Fitting a minibinder to an ATP-cone domain

A histidine sits in a loop near the end of the target, an ATP-cone domain-containing protein. It borders a mostly helical site rich in alanines, with larger hydrophobic and charged residues around them. The binder is a three-helix protein of 93 residues. Nothing here was made or tested in a laboratory, so structures and binding effects alike are predictions.

Target sequence: MTHVVKRARHKEEYDNRKVYASIYAACIAVSIHHREAELIANKVTEEINAWVSDKDELTSLGIFHVATEALERYNPDAAFIYKTHRDVS

Starting binder: ESVEEIAKKLKKLAEENGSVEEIIRLLATGLNVQINIAEKKPLSKEEAKRMIRFMETAIKLIEVIGGDKLPEEVKEVIKKAKEAIKKLKEKLQ

Predicted structure:
């Protein structure tokens, strides 16, 4: 709990289950087979968790960028969908 | 598994982790982006087919996940996406 007292900057937006679900949904929406979508979502969230464990501070923007970059390595179409929900205008 | 069965699994996941609204917003935003692309530039037949597949899948996911409780703005996006799909399909003939 102490590490997460910086709610405005890093805690409130990171829930690995929610990131997993968003990545999975993006994968399904671009017609990735559901078992591959599960693998990708697992790998992306594992990468985020490793990145997070290394940091004194977190930002939702930083987590979003790590997730987007990781997802793009697996499937650029899914990454495009994922990143648009943060950049809507 | 069918898209319907996959959508039901995603719904259960989204309900369990409280991300239903976030996932609907993700999919609806994706639909709006694709609608704008279709309005701004001509698409190859393959691009149009891929866009139709995305839009149809996204609509199905939103409808299954949101059920009867979709916000009006999301309903409007779906309506616009269905119109865009119709126009794209006419161009493929």
């Amino acid at each position: 709990m102490t590490h997460v007292v910086k709610r405005a900057r890093h805690k409130e937006e990171y829930d690995n289950r929610k990131v997993y679900a968003s990545i999975y949904a993006a994968c399904i929406a671009v017609s990735i087979h559901h078992r591959e979508a599960e693998l990708i979502a697992n790998k992306v969230t594992e990468e985020i968790n490793a990145w997070v464990s290394d940091k004194d501070e977190l930002t939702s923007l930083g987590i979003f960028h790590v997730a987007t970059e990781a997802l793009e390595r697996y499937n650029p179409d899914a990454a495009f969908i994922y990143k648009t929900h943060r950049d809507v205008s | 598994e069918s898209v319907e069965e996959i959508a039901k699994k995603l719904k259960k996941l989204a309900e369990e982790n409280g991300s239903v609204e976030e996932i609907i917003r993700l999919l609806a935003t994706g639909l709006n982006v694709q609608i704008n692309i279709a309005e701004k530039k001509p698409l190859s037949k393959e691009e149009a087919k891929r866009m139709i597949r995305f839009m149809e899948t996204a609509i199905k996911l939103i409808e299954v996940i949101g059920g009867d409780k979709l916000p009006e703005e999301v309903k409007e996006v779906i309506k616009k996406a269905k119109e865009a799909i119709k126009k794209l399909k006419e161009k493929l003939q």

In the starting model, the binder's first helix runs past target Tyr20, Tyr24 and Ile28. Its second reaches target Ile81 and that histidine, His85, and its third covers target Ala29. Each variant is built on, and compared with, the best design so far, called the reference. Substitutions are always in the binder.

The first variant combines I23F and F54M, and predicted affinity is much lower. Phe23, in the second helix, adds target Ala25 to its existing contact with Ala21. Met54, in the third, keeps target Val30 but gives up the hold Phe54 had on Ala29 and Ile81. Binder Asn17 also loses a hydrogen bond to the target backbone. Either substitution could be responsible.

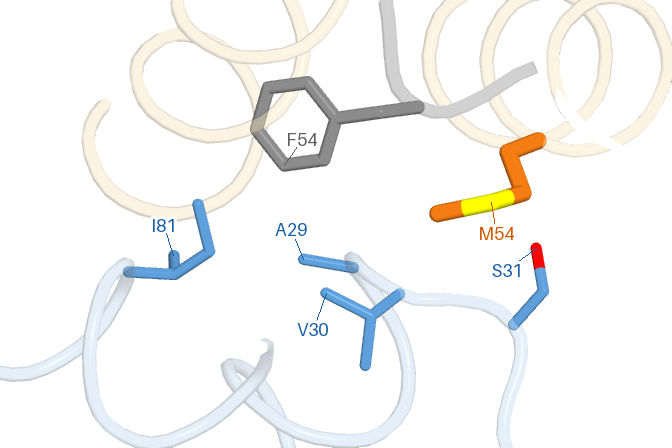
F54M near target Ala29, Val30, Ser31 and Ile81, with the old side chain gray, the new one orange and target residues blue. These views use one predicted model apiece and draw its polar contacts as dashes; the description keeps to bonds found in a majority of the models.

With R25K and L26F, the modelled interface deteriorates sharply. Binder Arg25 only grazed target His85, and lysine makes no lasting contact. Leu26 lay against target Ile81, Tyr82 and His85, whereas phenylalanine leaves Tyr82 and meets Ala25 and Ala26. A rigid ring may fit poorly between these target helices.

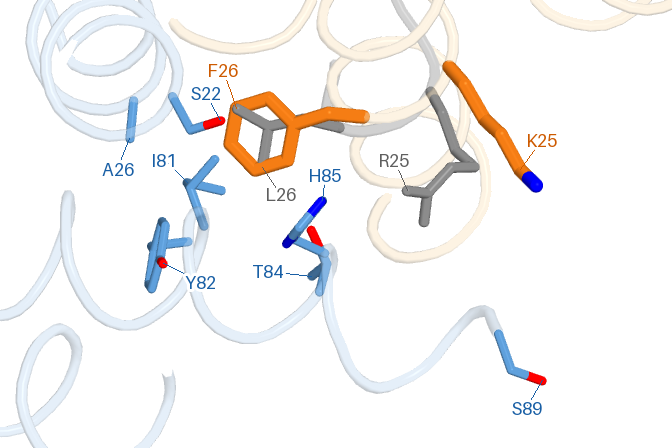
L26F and R25K with target Ser22, Ala26, Ile81, Tyr82 and His85.

L27I with L61T is strongly disfavored by the calculation. Either side chain at binder position 27 just brushes target Ala25 and Ala29. The visible loss is in the third helix, where Leu61 covered target Ile28 and Ala29 and the shorter, more polar threonine does not. Binder Ile6 also comes off Ile28, suggesting that this hydrophobic patch is less well buried.

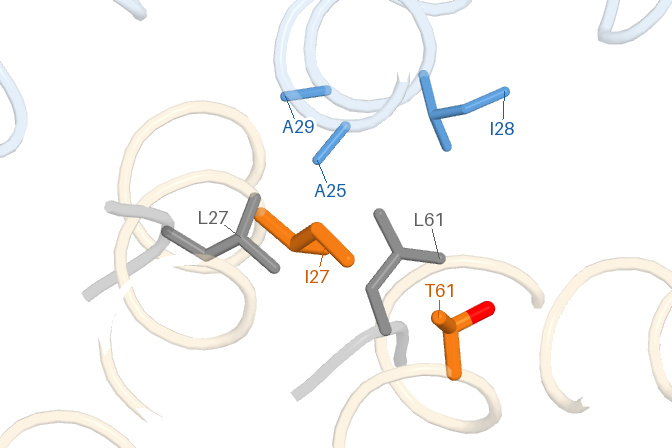
L61T and L27I beside target Ala25, Ile28 and Ala29.

Pairing I6D with L26S makes the modelled interaction far weaker. Asp6, in the first helix, still meets target Ile28 and His34, but puts a charge against a hydrophobic side chain. Ser26 retains only target His85, letting go of Ile81 and Tyr82. Both substitutions plausibly sacrifice nonpolar burial.

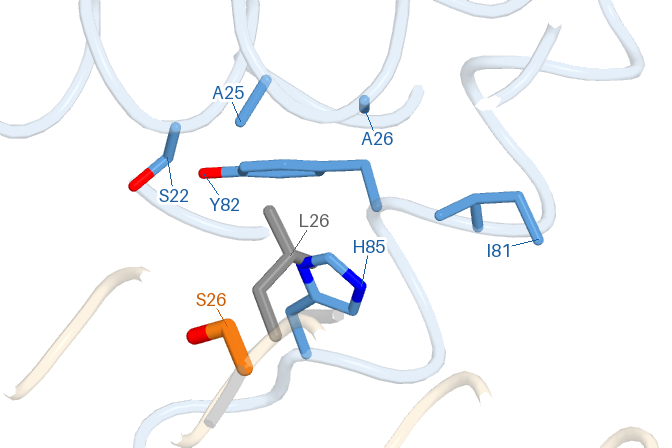
L26S among target Ala25, Ile81, Tyr82 and His85.

L26S together with F54M is predicted to weaken binding greatly. The binder can no longer be placed reliably, so there are no new contacts to read. Both original side chains touched target Ile81, and replacing them at once may leave it with too little support.

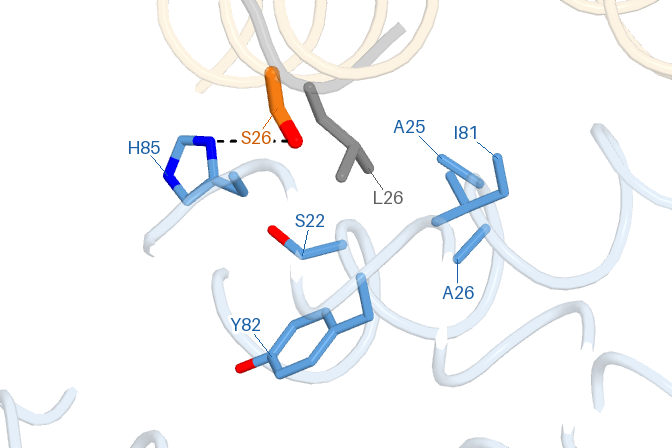
L26S with target Ser22, Ala26, Ile81, Tyr82 and His85.

For I6Y and V33Y, predicted affinity is again far lower. Tyr6 keeps target His34 but trades Ile28 for Glu38. Tyr33, in the second helix, retains valine's contact with target Phe80 and adds Ile81. Uncovering Ile28 is a possible cost, though the two tyrosines cannot be judged separately.

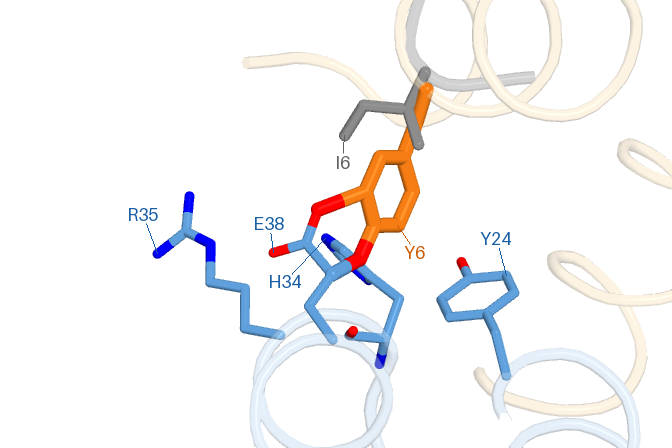
I6Y near target Tyr24, His34 and Glu38, with the old binder laid onto the new pose.

The calculation heavily disfavors E16F with L27I. Phe16, in the first helix, reaches target Arg17, where glutamate had no stable partner, and Ile27 stays at the margin of target Ala25 and Ala29. Elsewhere, despite some new contacts, the binder loses touches with target Ile28, Phe80 and Ile81. Isoleucine branches close to the backbone and might disturb the helix packing, but the local contacts do not explain the result.

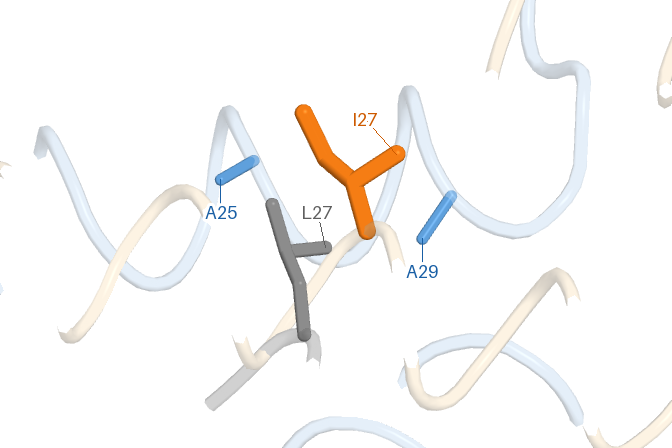
L27I next to target Ala25 and Ala29.

I23Y and V33K leave the modelled interaction much weaker, with no dependable binding arrangement. Binder Ile23 had rested on target Ala21, and Val33 on Phe80. Tyrosine may be too bulky over the alanine, although the lysine could also contribute.

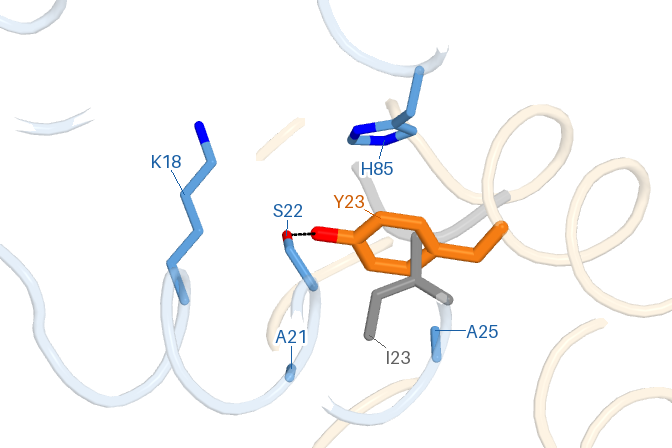
I23Y with target Lys18, Ala21, Ser22 and Ala25.

After E22D and R25V, predicted affinity is essentially unchanged. In the second helix, Glu22 skimmed target Ser22 and His85, and Arg25 skimmed His85. Neither shorter replacement engages the target, and apparently little depended on those glancing contacts. The starting design remains the reference.

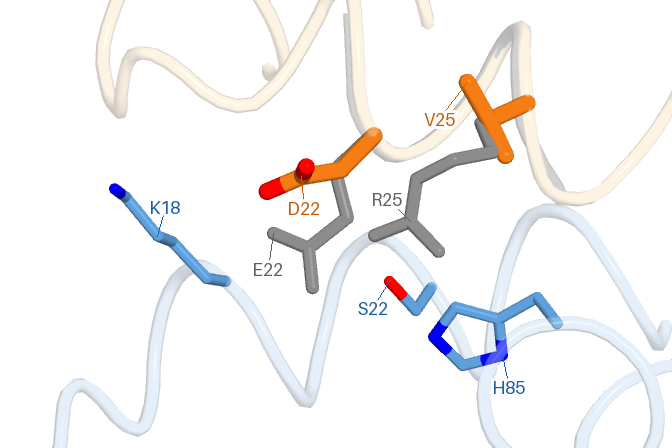
E22D and R25V near target Lys18, Ser22 and His85.

With E1Q and F54N, the modelled interface improves. Gln1, at the binder's tip, drops the glutamate's contact with target His34. Asn54 gives up target Ala29 and Ile81, keeps Val30 and forms a hydrogen bond to Ser31. Methionine shed the same contacts without gaining that bond, so a polar partner for this loop serine may be what helps, though E1Q could share the credit. Both substitutions enter the reference.

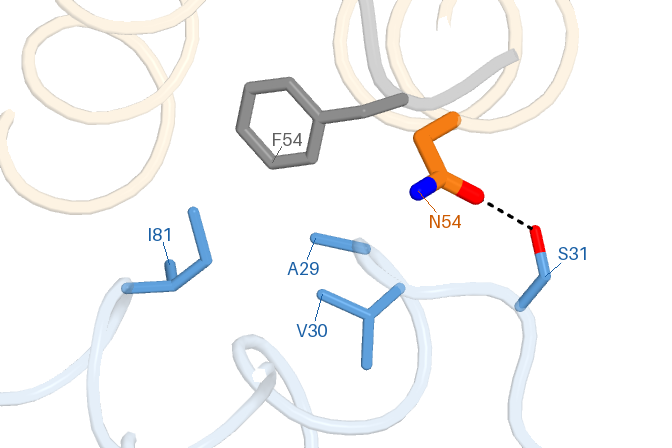
F54N with target Ala29, Val30, Ser31 and Ile81.

G30Y plus R53G makes the modelled interface deteriorate badly. In the second helix, Gly30 sat lightly against target Ile81 and Thr84, and tyrosine now meets Ala29, Val30 and Ile81. In the third, Gly53 forfeits the arginine's hydrogen bond to target Ser31. The ring may wedge the partners apart, since binder Leu26 loses target Tyr82, and glycine may also destabilize its helix.

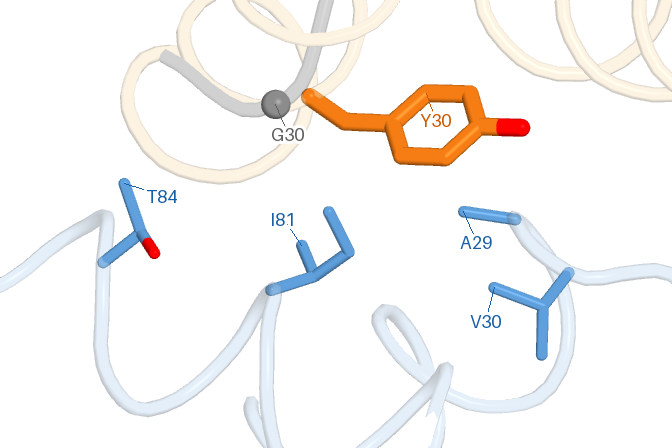
G30Y among target Ala29, Val30, Ile81 and Thr84.

Predicted affinity is much lower with N17E and G18Q. Asn17, ending the first helix, hydrogen-bonded to the backbone of target Arg17 and touched Lys18. Glutamate instead forms a salt bridge with Arg17, but lies close to the like-charged target Asp15. Gln18 loses the glycine's faint contact with target Lys18. Repulsion may offset the salt bridge, and the binder's loop may need glycine's flexibility.

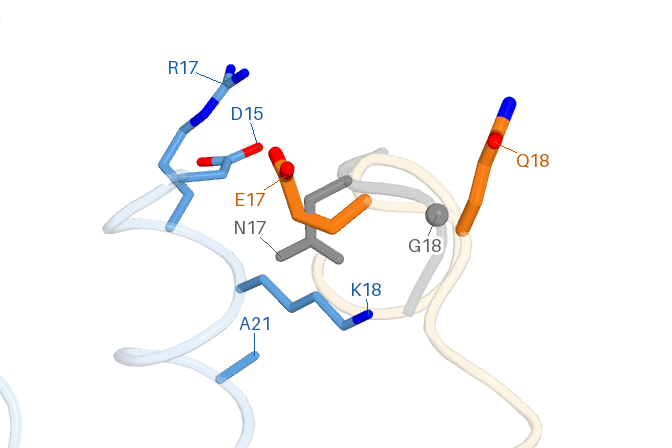
N17E and G18Q near target Asp15, Arg17 and Lys18.

N17T with V33R is predicted to strengthen binding. Thr17 loses the backbone hydrogen bond but stays against target Arg17 and Lys18, bringing no charge toward Asp15. Arg33 keeps target Phe80, adds Ile81 and forms a salt bridge with Asp77. Arginine seems well suited here, with a stem that covers hydrophobic residues and a tip that reaches the acid. The lysine tried earlier came with I23Y, so it is no clean comparison. Neither substitution is isolated, and both are carried into the reference.

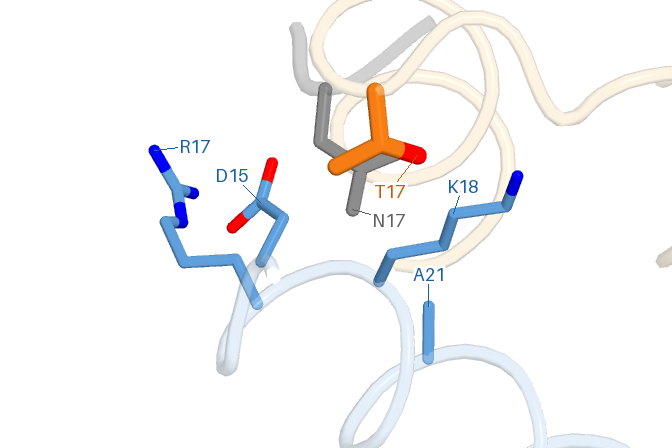
N17T beside target Asp15, Arg17, Lys18 and Ala21.

S19M and L26I make no appreciable difference to predicted affinity. Met19, in the second helix, touches target Lys18 as serine did. Ile26 keeps target Ser22, Ala25 and His85, exchanging Ile81 and Tyr82 for Ala26. The position appears to accept another aliphatic residue of leucine's size, even with shifted contacts. The reference stays as it is.

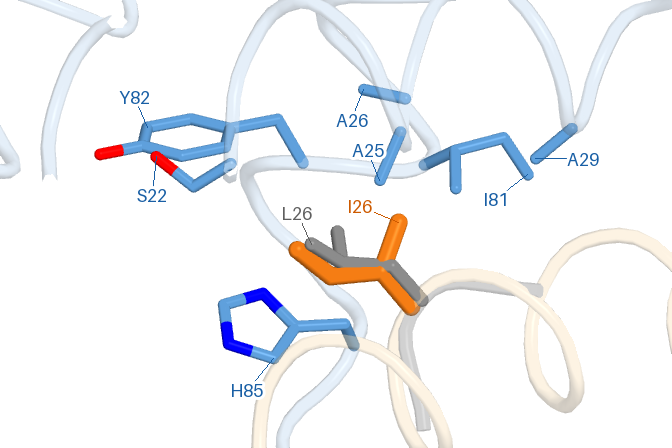
L26I with target Ser22, Ala25, Ala26, Ile81, Tyr82 and His85.

The modelled interaction holds about level with Q34H and E63K. In the second helix, Gln34 only brushed target Ser31, while histidine hydrogen-bonds to it and to the backbone of Ala29. Position 63, in the third helix, stays clear of the target either way. The new bonds bring no evident gain, perhaps because they merely replace bonds to water, and neither substitution is kept.

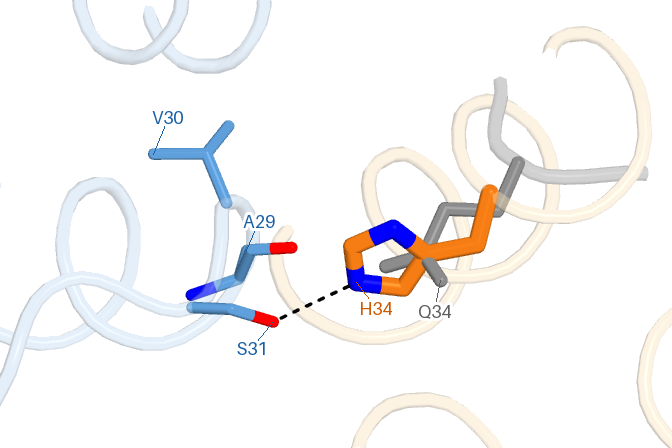
Q34H near target Ala29, Val30 and Ser31.

L10E with T29L is predicted to weaken binding severely. In the first helix, Leu10 lay on target Tyr24 and Ala25, while glutamate shifts to Ala21 and Tyr24, bringing charge onto a nonpolar surface. In the second, Leu29 keeps target Ile81 and His85 but cannot make threonine's hydrogen bond to the His85 backbone. Binder Lys9 also loses its salt bridge to target Glu38. Both substitutions may contribute.

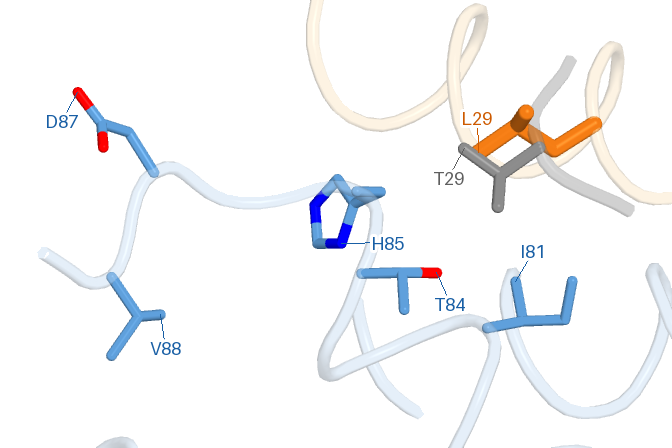
T29L with target Ile81, Thr84, His85 and Val88.

With L10V and L27R, the modelled interface deteriorates drastically, and no trustworthy placement of the binder emerges. The leucines had covered target Tyr24, Ala25 and Ala29. Valine may be too short to fill its space, and arginine probably finds no partner for its charge over the alanines.

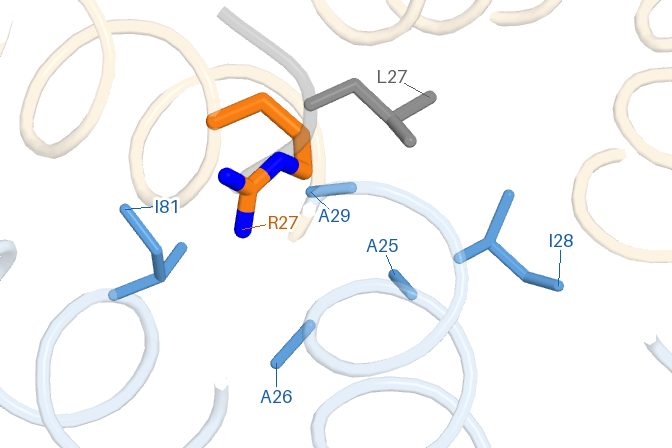
L27R near target Ala25, Ala26, Ile28, Ala29 and Ile81.

The best design overall carries E1Q, N17T, V33R and F54N. Its predicted affinity is far higher than that of the starting binder, and its interface is modelled with confidence.

Final binder: QSVEEIAKKLKKLAEETGSVEEIIRLLATGLNRQINIAEKKPLSKEEAKRMIRNMETAIKLIEVIGGDKLPEEVKEVIKKAKEAIKKLKEKLQ

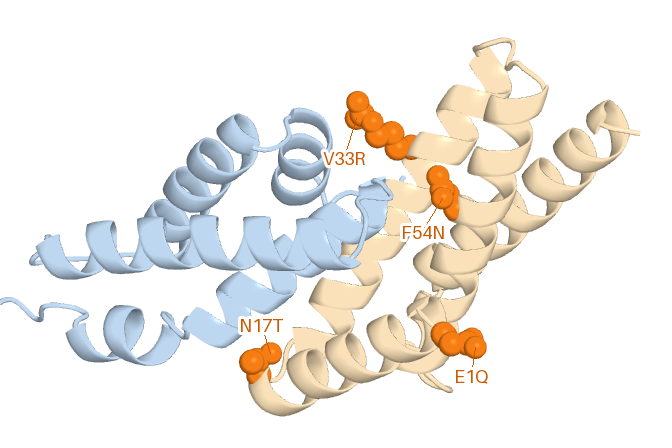
The final complex, with the target pale blue, the binder pale orange and the side chains that differ from the start as orange spheres.

The predictions favor a binder with an aliphatic center and a polar rim, though paired substitutions make each position's preference an inference. Binder Ile6, Leu10, Leu13, Ile23 and Leu27 cover the target helix from Tyr20 to Ala29. Position 26, between target Ala25 and His85, suits leucine or isoleucine. Leu61 and Gly30 seem worth preserving too.

At the rim, the calculation favors arginine at binder position 33 for target Asp77, Phe80 and Ile81, asparagine at 54 for Ser31, and a small neutral residue such as threonine at 17. Binder Thr29 supplies a hydrogen bond to the target His85 backbone, and Lys9 pairs with target Glu38.

The predictions argue against aromatic rings at binder positions 6, 23, 26 and 30, against charged or undersized residues in the hydrophobic center, and against an acid near target Asp15. Added hydrogen bonds and salt bridges are not enough in themselves, and the favored designs gain theirs while leaving the aliphatic center in place.